The starting design is a nanobody that sits against a mostly helical patch of an OsmC family protein from Gammaproteobacteria. All structures and effects on binding described here come from computational prediction, not measurement.

Target sequence: MPHKKIEVSTKMSEGWKVTAQVREHSLVIDQPSGGNEGANPLETFVFSLAGCISTIAKMVAREQKIELKGIEVDISADINTDGLIGKQSDDPVGFKSIDIKANIDAPLTDEEKQAFLDLVCHRCPIHENLLRPTVVTHSA

Starting nanobody: QVQLQESGGGLVQAGGSLRLSCAASGNTFSKLSMGWYRQAPGKEREFVAAITDRGFTLYADSVKGRFTISRDNAKNTVYLQMNSLKPEDTAVYYCASLNTGYWGQGTQVTVSS

Predicted complex (target, then binder):
């Protein structure tokens, strides 16, 4: 099937910890300064981006018959948290910038690694979603 | 949506050259990574070359040093210069927009010995 629906449900009660059961997997989001039982929401978001890039890298390497021995992805994202805590700011509430660095272990030159990373990022759904608006609705 | 139209295929002697062109339509060509794939009879489609929106290139080992991919963003066109052609290069060559998964109809390249 070419269309797929991605669904996630979470629970939070008295504390800051947020839990989800995604199929057979348990996920936890928490606050480092609180219970510290998981990464915070912002960290989890950039983790999902790095994970998507890594997954797509394996797919692209297989399609192009490149021996990908490994990939490490480091993401740095800048944010001014004033907006999220309710203070006035001229900065956006979300990330101001996201920088992605990949260490690609493959028999490729540096130029070829740049080409490979560009192709991977073009096919990464999470990366692509950052570059254009998505229709978002909410209700209670 | 991207529409892709290949040209430049044909019959050529071994050792000869051909230049394939792929005209792309749509409103975002400069943001696309473009590539060439080929499919010989009875074989799976295989990667040949790619050129990214930033201009970086990647080649299959079997064509390195013989093929050159390039782009002209003013003309919305990607090219594949194929030199030192071998009978093994005989295939239908497809242009592709790698971001969107759109393919051209293909152009036949036949290399005679």
């Amino acid at each position: 099937m070419p269309h797929k629906k991605i669904e996630v449900s979470t629970k939070m009660s008295e504390g800051w910890k947020v839990t989800a059961q995604v199929r057979e997997h348990s996920l936890v989001i928490d606050q480092p300064s609180g219970g510290n039982e998981g990464a915070n929401p912002l960290e989890t978001f950039v983790f999902s981006l790095a994970g998507c890039i890594s997954t797509i890298a394996k797919m692209v390497a297989r399609e192009q018959k490149i021996e990908l021995k490994g990939i490490e992805v480091d993401i740095s994202a800048d944010i001014n948290t004033d907006g999220l805590i309710g203070k006035q700011s001229d900065d956006p509430v979300g990330f101001k910038s996201i920088d992605i660095k990949a260490n690609i272990d493959a028999p490729l030159t540096d130029e070829e690694k740049q080409a490979f990373l560009d192709l991977v990022c073009h096919r990464c759904p999470i990366h692509e979603n950052l570059l254009r608006p998505t229709v978002v609705t909410h209700s209670a | 949506q991207v529409q892709l139209q290949e040209s430049g295929g044909g019959l050529v002697q071994a050792g000869g050259s051909l230049r394939l062109s792929c005209a792309a339509s749509g409103n975002t060509f400069s943001k696309l990574s473009m590539g060439w794939y080929r499919q010989a009879p009875g074989k799976e489609r295989e990667f040949v070359a790619a050129i990214t929106d930033r201009g970086f290139t990647l080649y299959a080992d079997s064509v390195k040093g013989r093929f050159t991919i390039s782009r002209d963003n003013a003309k919305n066109t990607v090219y594949l210069q194929m030199n030192s052609l071998k009978p093994e290069d005989t295939a239908v060559y497809y242009c592709a927009s790698l971001n969107t998964g759109y393919w051209g109809q293909g152009t036949q390249v036949t290399v005679s010995s």

Residues are numbered sequentially along each chain, not by an antibody scheme. The nanobody's CDR2 lies along the target from E111 to H122, with T52, R54 and F56 gathered around target Q114, A115, D118 and L119. Binder S33, D53 and N99, one from each CDR, hydrogen-bond to target H122. From the framework, F47 rests on target Q64, and the binder's K64 forms a salt bridge with target E112.

## Step 1: K31Y and A50P

Binder K31 in CDR1 only grazes target H122, and A50 in CDR2 is similarly light against target L119. The pair of substitutions is disfavored by the calculation, and the starting design remains the current lead. No reliable pose emerges. Proline may distort the strand entering CDR2, but its effect cannot be separated from the tyrosine's.

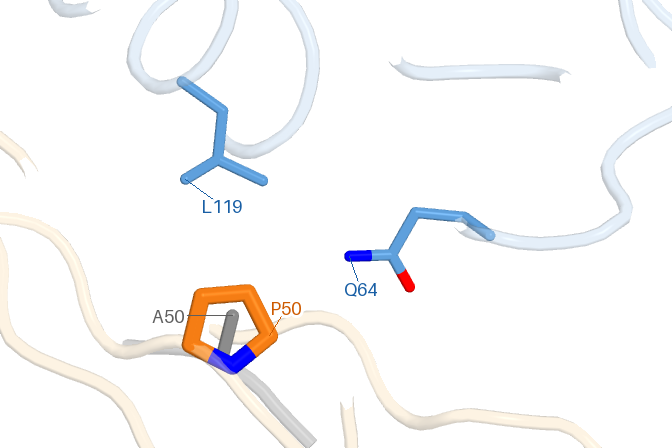
A50P is shown with the old side chain in gray, the new one in orange, and target Q64 and L119 in blue. These views use one predicted model apiece and draw its polar contacts as dashes; some don't hold up in repeat predictions, and the text doesn't count them.

## Step 2: T52S, F56R and L98Y

Binder T52 lies against target A115, D118 and L119 and hydrogen-bonds to D118. F56 covers target Q114 and A115, while L98 meets target L119. The modelled interface improves, and all three substitutions are carried forward.

S52 keeps the bond to D118, and R56 preserves the old packing while adding a salt bridge to that aspartate. Y98 spans target L119 and R123 and hydrogen-bonds to Q64. Elsewhere, binder Y37 bonds to target E63 and S33 settles against H122, although binder D53, R54 and T57 lose their polar links to H122, D118 and E111, respectively. Arginine and tyrosine plausibly help by combining packing surface with a polar tip, but no substitution is tested alone.

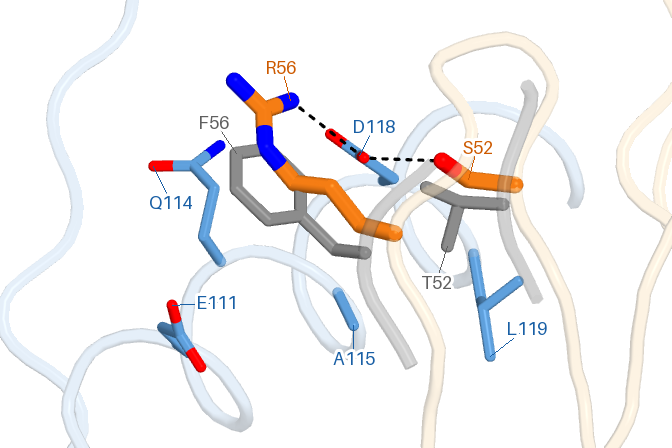
F56R and T52S are shown with target E111, Q114, A115, D118 and L119.

## Step 3: T28D

Binder T28 in CDR1 has no stable contact with the target. The calculation favors aspartate, which joins the current lead. D28 makes no stable contact either, so the contacts do not explain the gain.

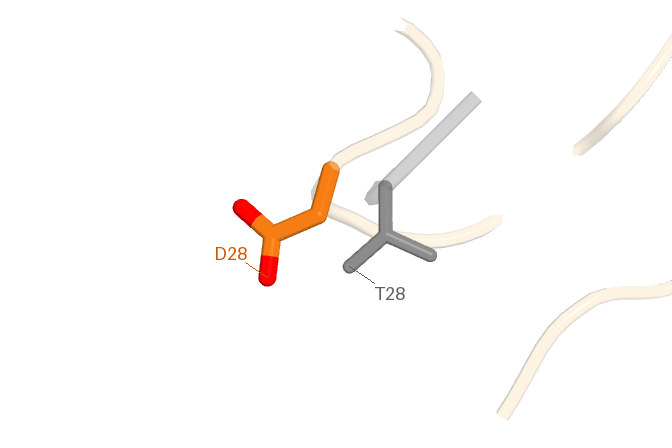
T28D is shown with no target residue near enough to draw.

## Step 4: A50K

In the current lead, binder A50 sits against target L119. Lysine is strongly disfavored, so alanine stays. The variant cannot be placed with confidence, probably because a long, charged side chain suits neither the space nor the nonpolar leucine opposite.

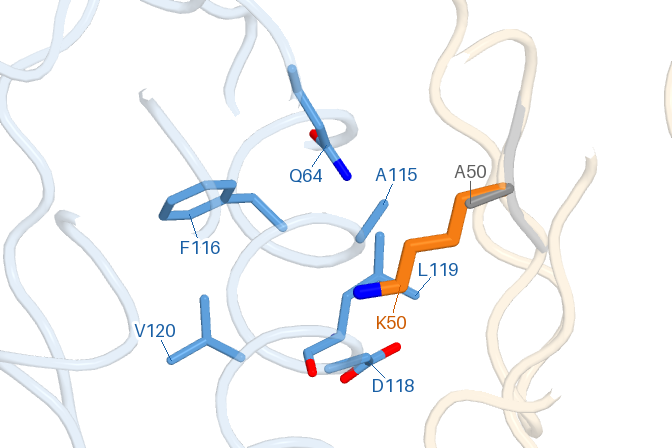
A50K is overlaid on the earlier pose, near target Q64, F116 and L119.

## Step 5: L58Y

Binder L58 in CDR2 nestles against target E112 and F116. With tyrosine, the modelled interface deteriorates sharply, and leucine is retained. There is no dependable pose to inspect, but the larger, rigid ring may not fit where leucine does.

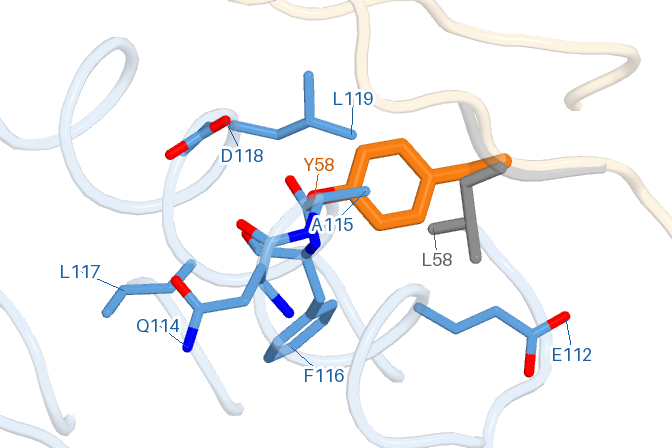
L58Y is laid onto the earlier pose beside target E112, A115 and F116.

## Step 6: S33G and T57F

Binder S33 touches and hydrogen-bonds to target H122, whereas T57 only brushes target A115. The calculation strongly favors the pair, and both enter the current lead.

G33 has little contact with H122, and F57 remains marginal at A115. The new bonds appear elsewhere: binder D53 regains its hydrogen bond to H122 and adds a backbone one, and Y98 gains a backbone hydrogen bond with target R123. Removing the serine side chain may let neighboring loops settle around the histidine, though F57 could also contribute.

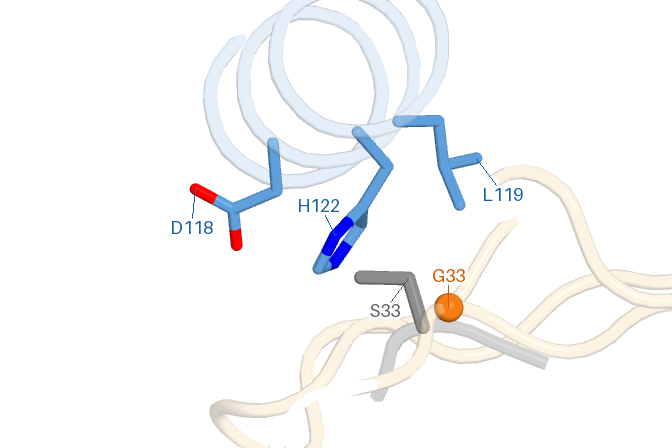
S33G is shown with target D118, L119 and H122.

## Step 7: D53R and L58I

Binder D53 hydrogen-bonds to target H122 while lying near the like-charged D118, and L58 contacts target E112 and F116. This combination is heavily disfavored and is dropped. The prediction settles on no clear pose. Although arginine could relieve the charge repulsion, losing aspartate's bonds may cost more, and isoleucine's branching may also disturb the packing.

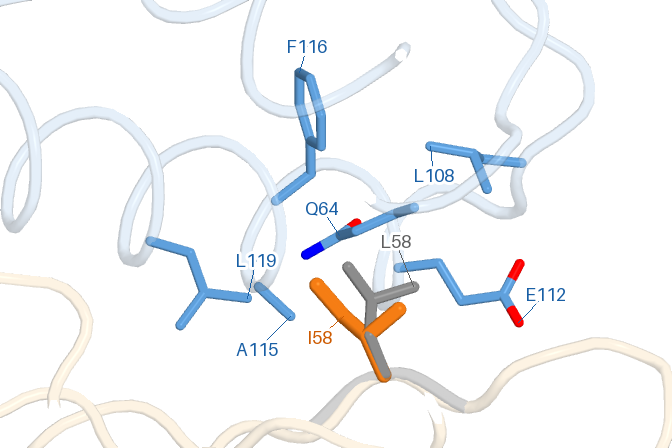
L58I is superimposed on the earlier pose among target E112, A115, F116 and L119.

## Step 8: S52H, R56M and F57V

Binder S52 and R56 hold target D118 through a hydrogen bond and a salt bridge, while F57 skims target A115. The modelled interface deteriorates greatly, leaving the current lead unchanged. The variant's placement is uncertain. Methionine cannot form the salt bridge and histidine may crowd the helix, either of which could account for the loss.

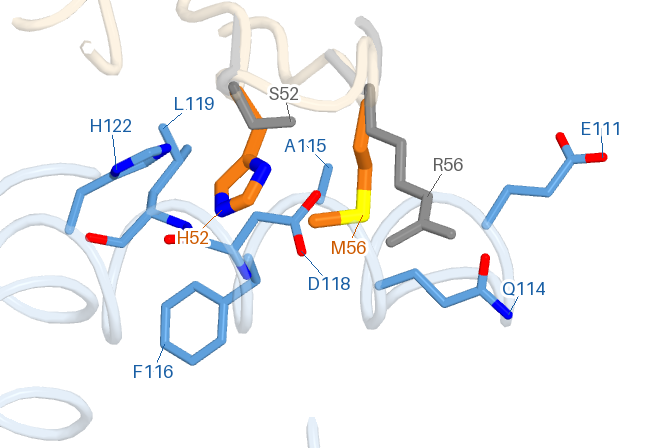
R56M and S52H are overlaid on the earlier pose, facing target Q114, A115 and D118.

## Step 9: G33L

Binder G33 makes only glancing contact with target H122. Leucine is strongly disfavored by the calculation, and glycine is kept. No trustworthy pose results, which is consistent with a need for open space beside the histidine.

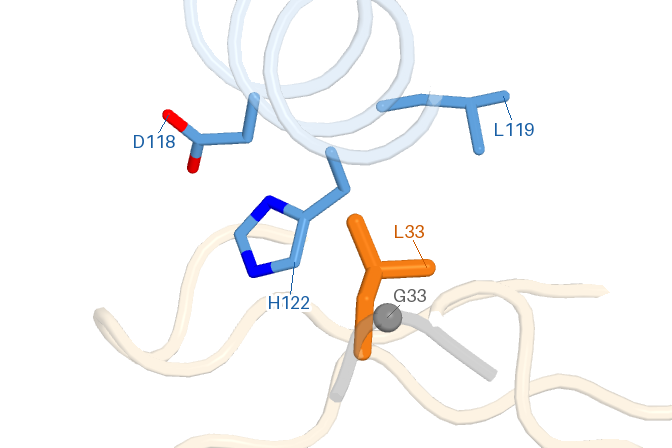
G33L appears alongside target D118, L119 and H122.

## Step 10: L32G

Binder L32 in CDR1 scarcely reaches target H122. The modelled interface deteriorates with glycine, so leucine remains. G32 is just as peripheral, but binder N99 loses its hydrogen bond to H122. The leucine may therefore act indirectly, bracing the loops that meet the histidine.

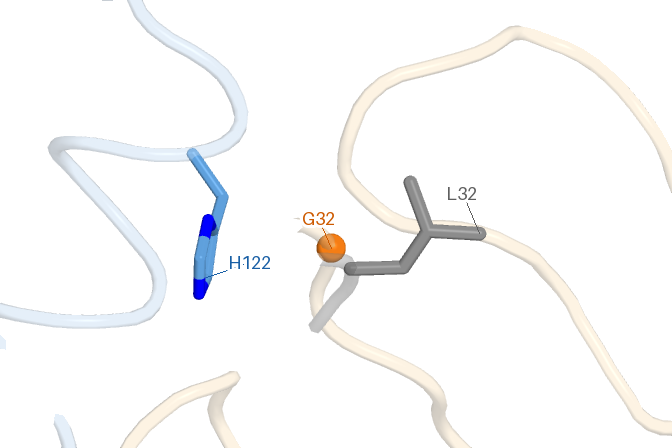
L32G is shown with target H122.

## Step 11: G33S, S52T and R56Y

Binder G33 lies at the edge of target H122, S52 bonds to D118, and R56 pairs with D118 while covering Q114 and A115. The substitutions, two of which restore starting residues, are strongly disfavored and are not kept.

S33 and T52 recover their earlier contacts, and Y56 lies across target E111, Q114 and A115. However, the salt bridge to D118 disappears, along with binder D53's hydrogen bonds to H122 and L58's contact with target F116. The added packing seems not to repay these losses. The change at D53 mirrors step 6, hinting at a role for glycine without isolating it.

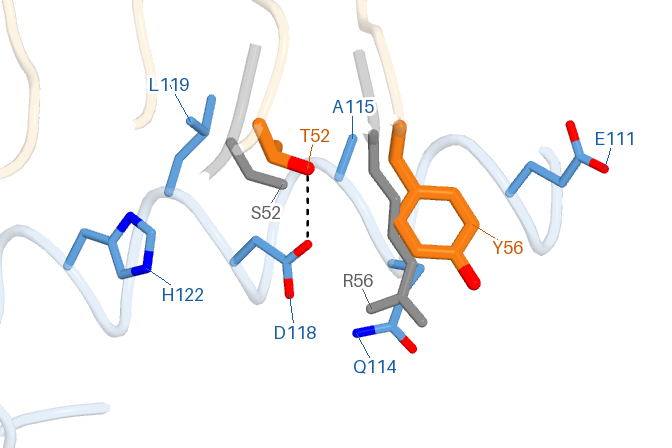
R56Y and S52T are shown with target E111, Q114, A115, D118 and L119.

## Step 12: R54T, R56L and L58E

Within CDR2, R54 only grazes target D118, R56 forms the salt bridge to it, and L58 leans on target E112 and F116. The calculation disfavors the set by a wide margin, and the current lead stands. No convincing pose is found. Removing two positive charges and adding a negative one near E112 probably works against this acidic surface.

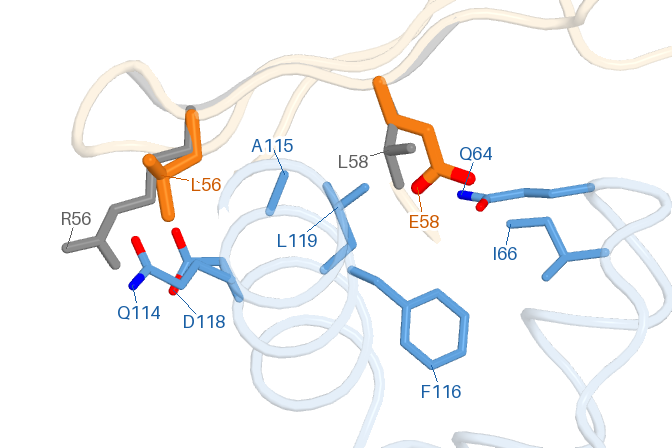
L58E and R56L are laid onto the earlier pose near target Q114, A115, F116 and D118.

## Step 13: R54K

Binder R54 has minimal contact with target D118. With lysine, the modelled interface is essentially unchanged, and the current lead keeps arginine. K54 is equally loose against D118, as might be expected for a peripheral exchange that preserves charge.

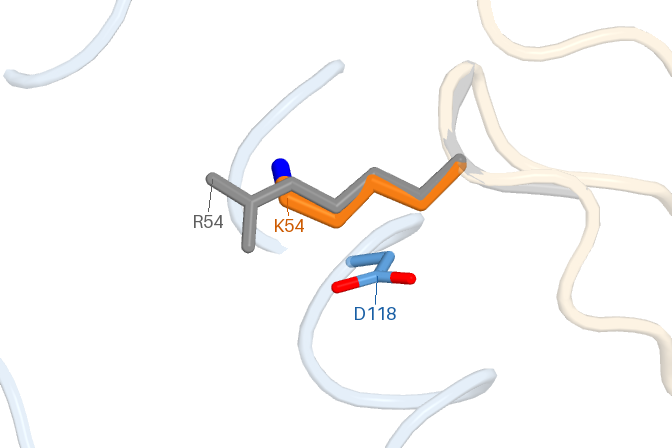
R54K is shown beside target D118.

## Step 14: A50G and D53Q

Binder A50 contacts target L119, and D53 both touches and hydrogen-bonds to target H122. The modelled interface deteriorates severely, so neither substitution is adopted. The pose is too uncertain to assign contacts. Glycine removes the methyl group facing L119, and the longer glutamine may miss aspartate's bonding geometry, but their effects are not separated.

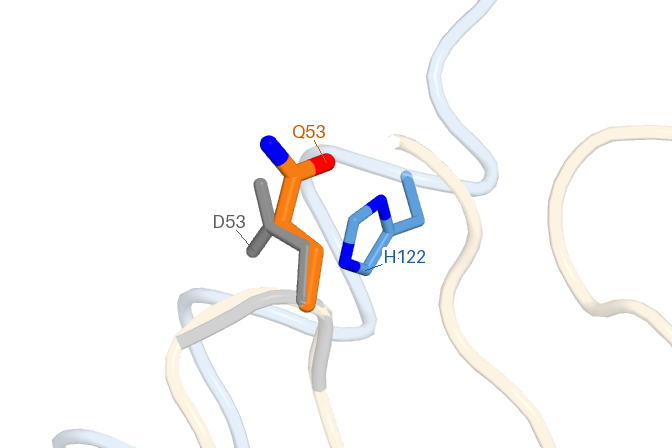
D53Q is superimposed on the earlier pose next to target H122.

## Step 15: G33E, R54E and L58F

Binder G33 and R54 lightly touch target H122 and D118, respectively, while L58 sits against E112 and F116. The trio is strongly disfavored by the calculation and is set aside. No reliable placement emerges. Crowding at binder positions 33 and 58 would agree with steps 9 and 5, and the glutamates may also be repelled by D118.

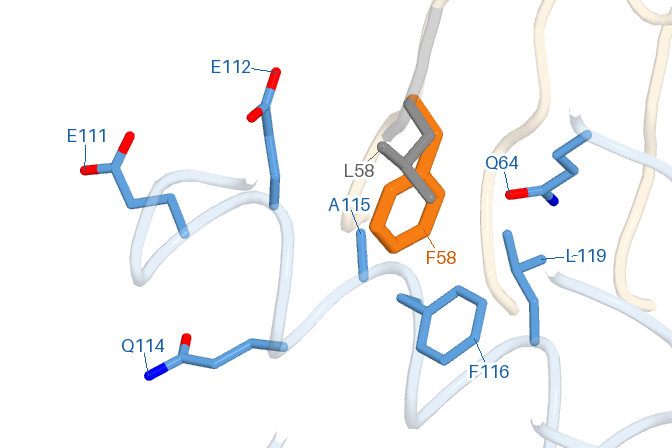
L58F is overlaid on the earlier pose among target E112, A115, F116 and L119.

## The resulting design and the target's preferences

The best design overall carries T28D, S33G, T52S, F56R, T57F and L98Y. The calculation strongly favors it over the start, and its interface is predicted with confidence.

Final nanobody: QVQLQESGGGLVQAGGSLRLSCAASGNDFSKLGMGWYRQAPGKEREFVAAISDRGRFLYADSVKGRFTISRDNAKNTVYLQMNSLKPEDTAVYYCASYNTGYWGQGTQVTVSS

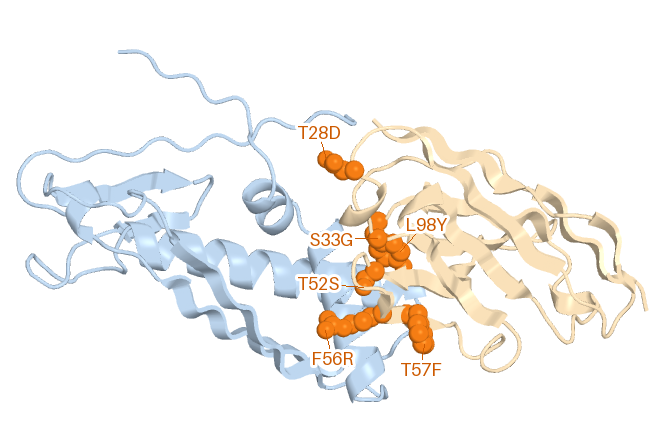
The whole final complex is shown with the target in pale blue, the binder in pale orange, and side chains that differ from the start as orange spheres.

The predictions favor a binder that meets target D118 and H122 with well-placed polar groups. At D118, this means a small hydroxyl side chain at binder position 52 and a long, positive one at 56, although the two only ever change together or alongside other substitutions. At H122, it means hydrogen bonds from binder D53 and N99, with G33 apparently leaving room and L32 lending support.

Along the nonpolar part of the helix, the favored fit is binder A50 against target L119 and L58 against F116 and E112. Binder Y98 offers a ring to L119 and R123 and a hydrogen bond to Q64. Framework Y37, F47 and K64 extend the interface to target E63, Q64 and E112, respectively, but alternatives there are untested. Binder position 54 accepts lysine as well as arginine, and D28 is favored without an evident contact.

The predictions argue most directly against bulk at binder position 33, lysine at 50, tyrosine at 58 and glycine at 32. Combined substitutions also caution against replacing D53, giving up the charge of R56, or adding acidic side chains opposite target E112 and D118.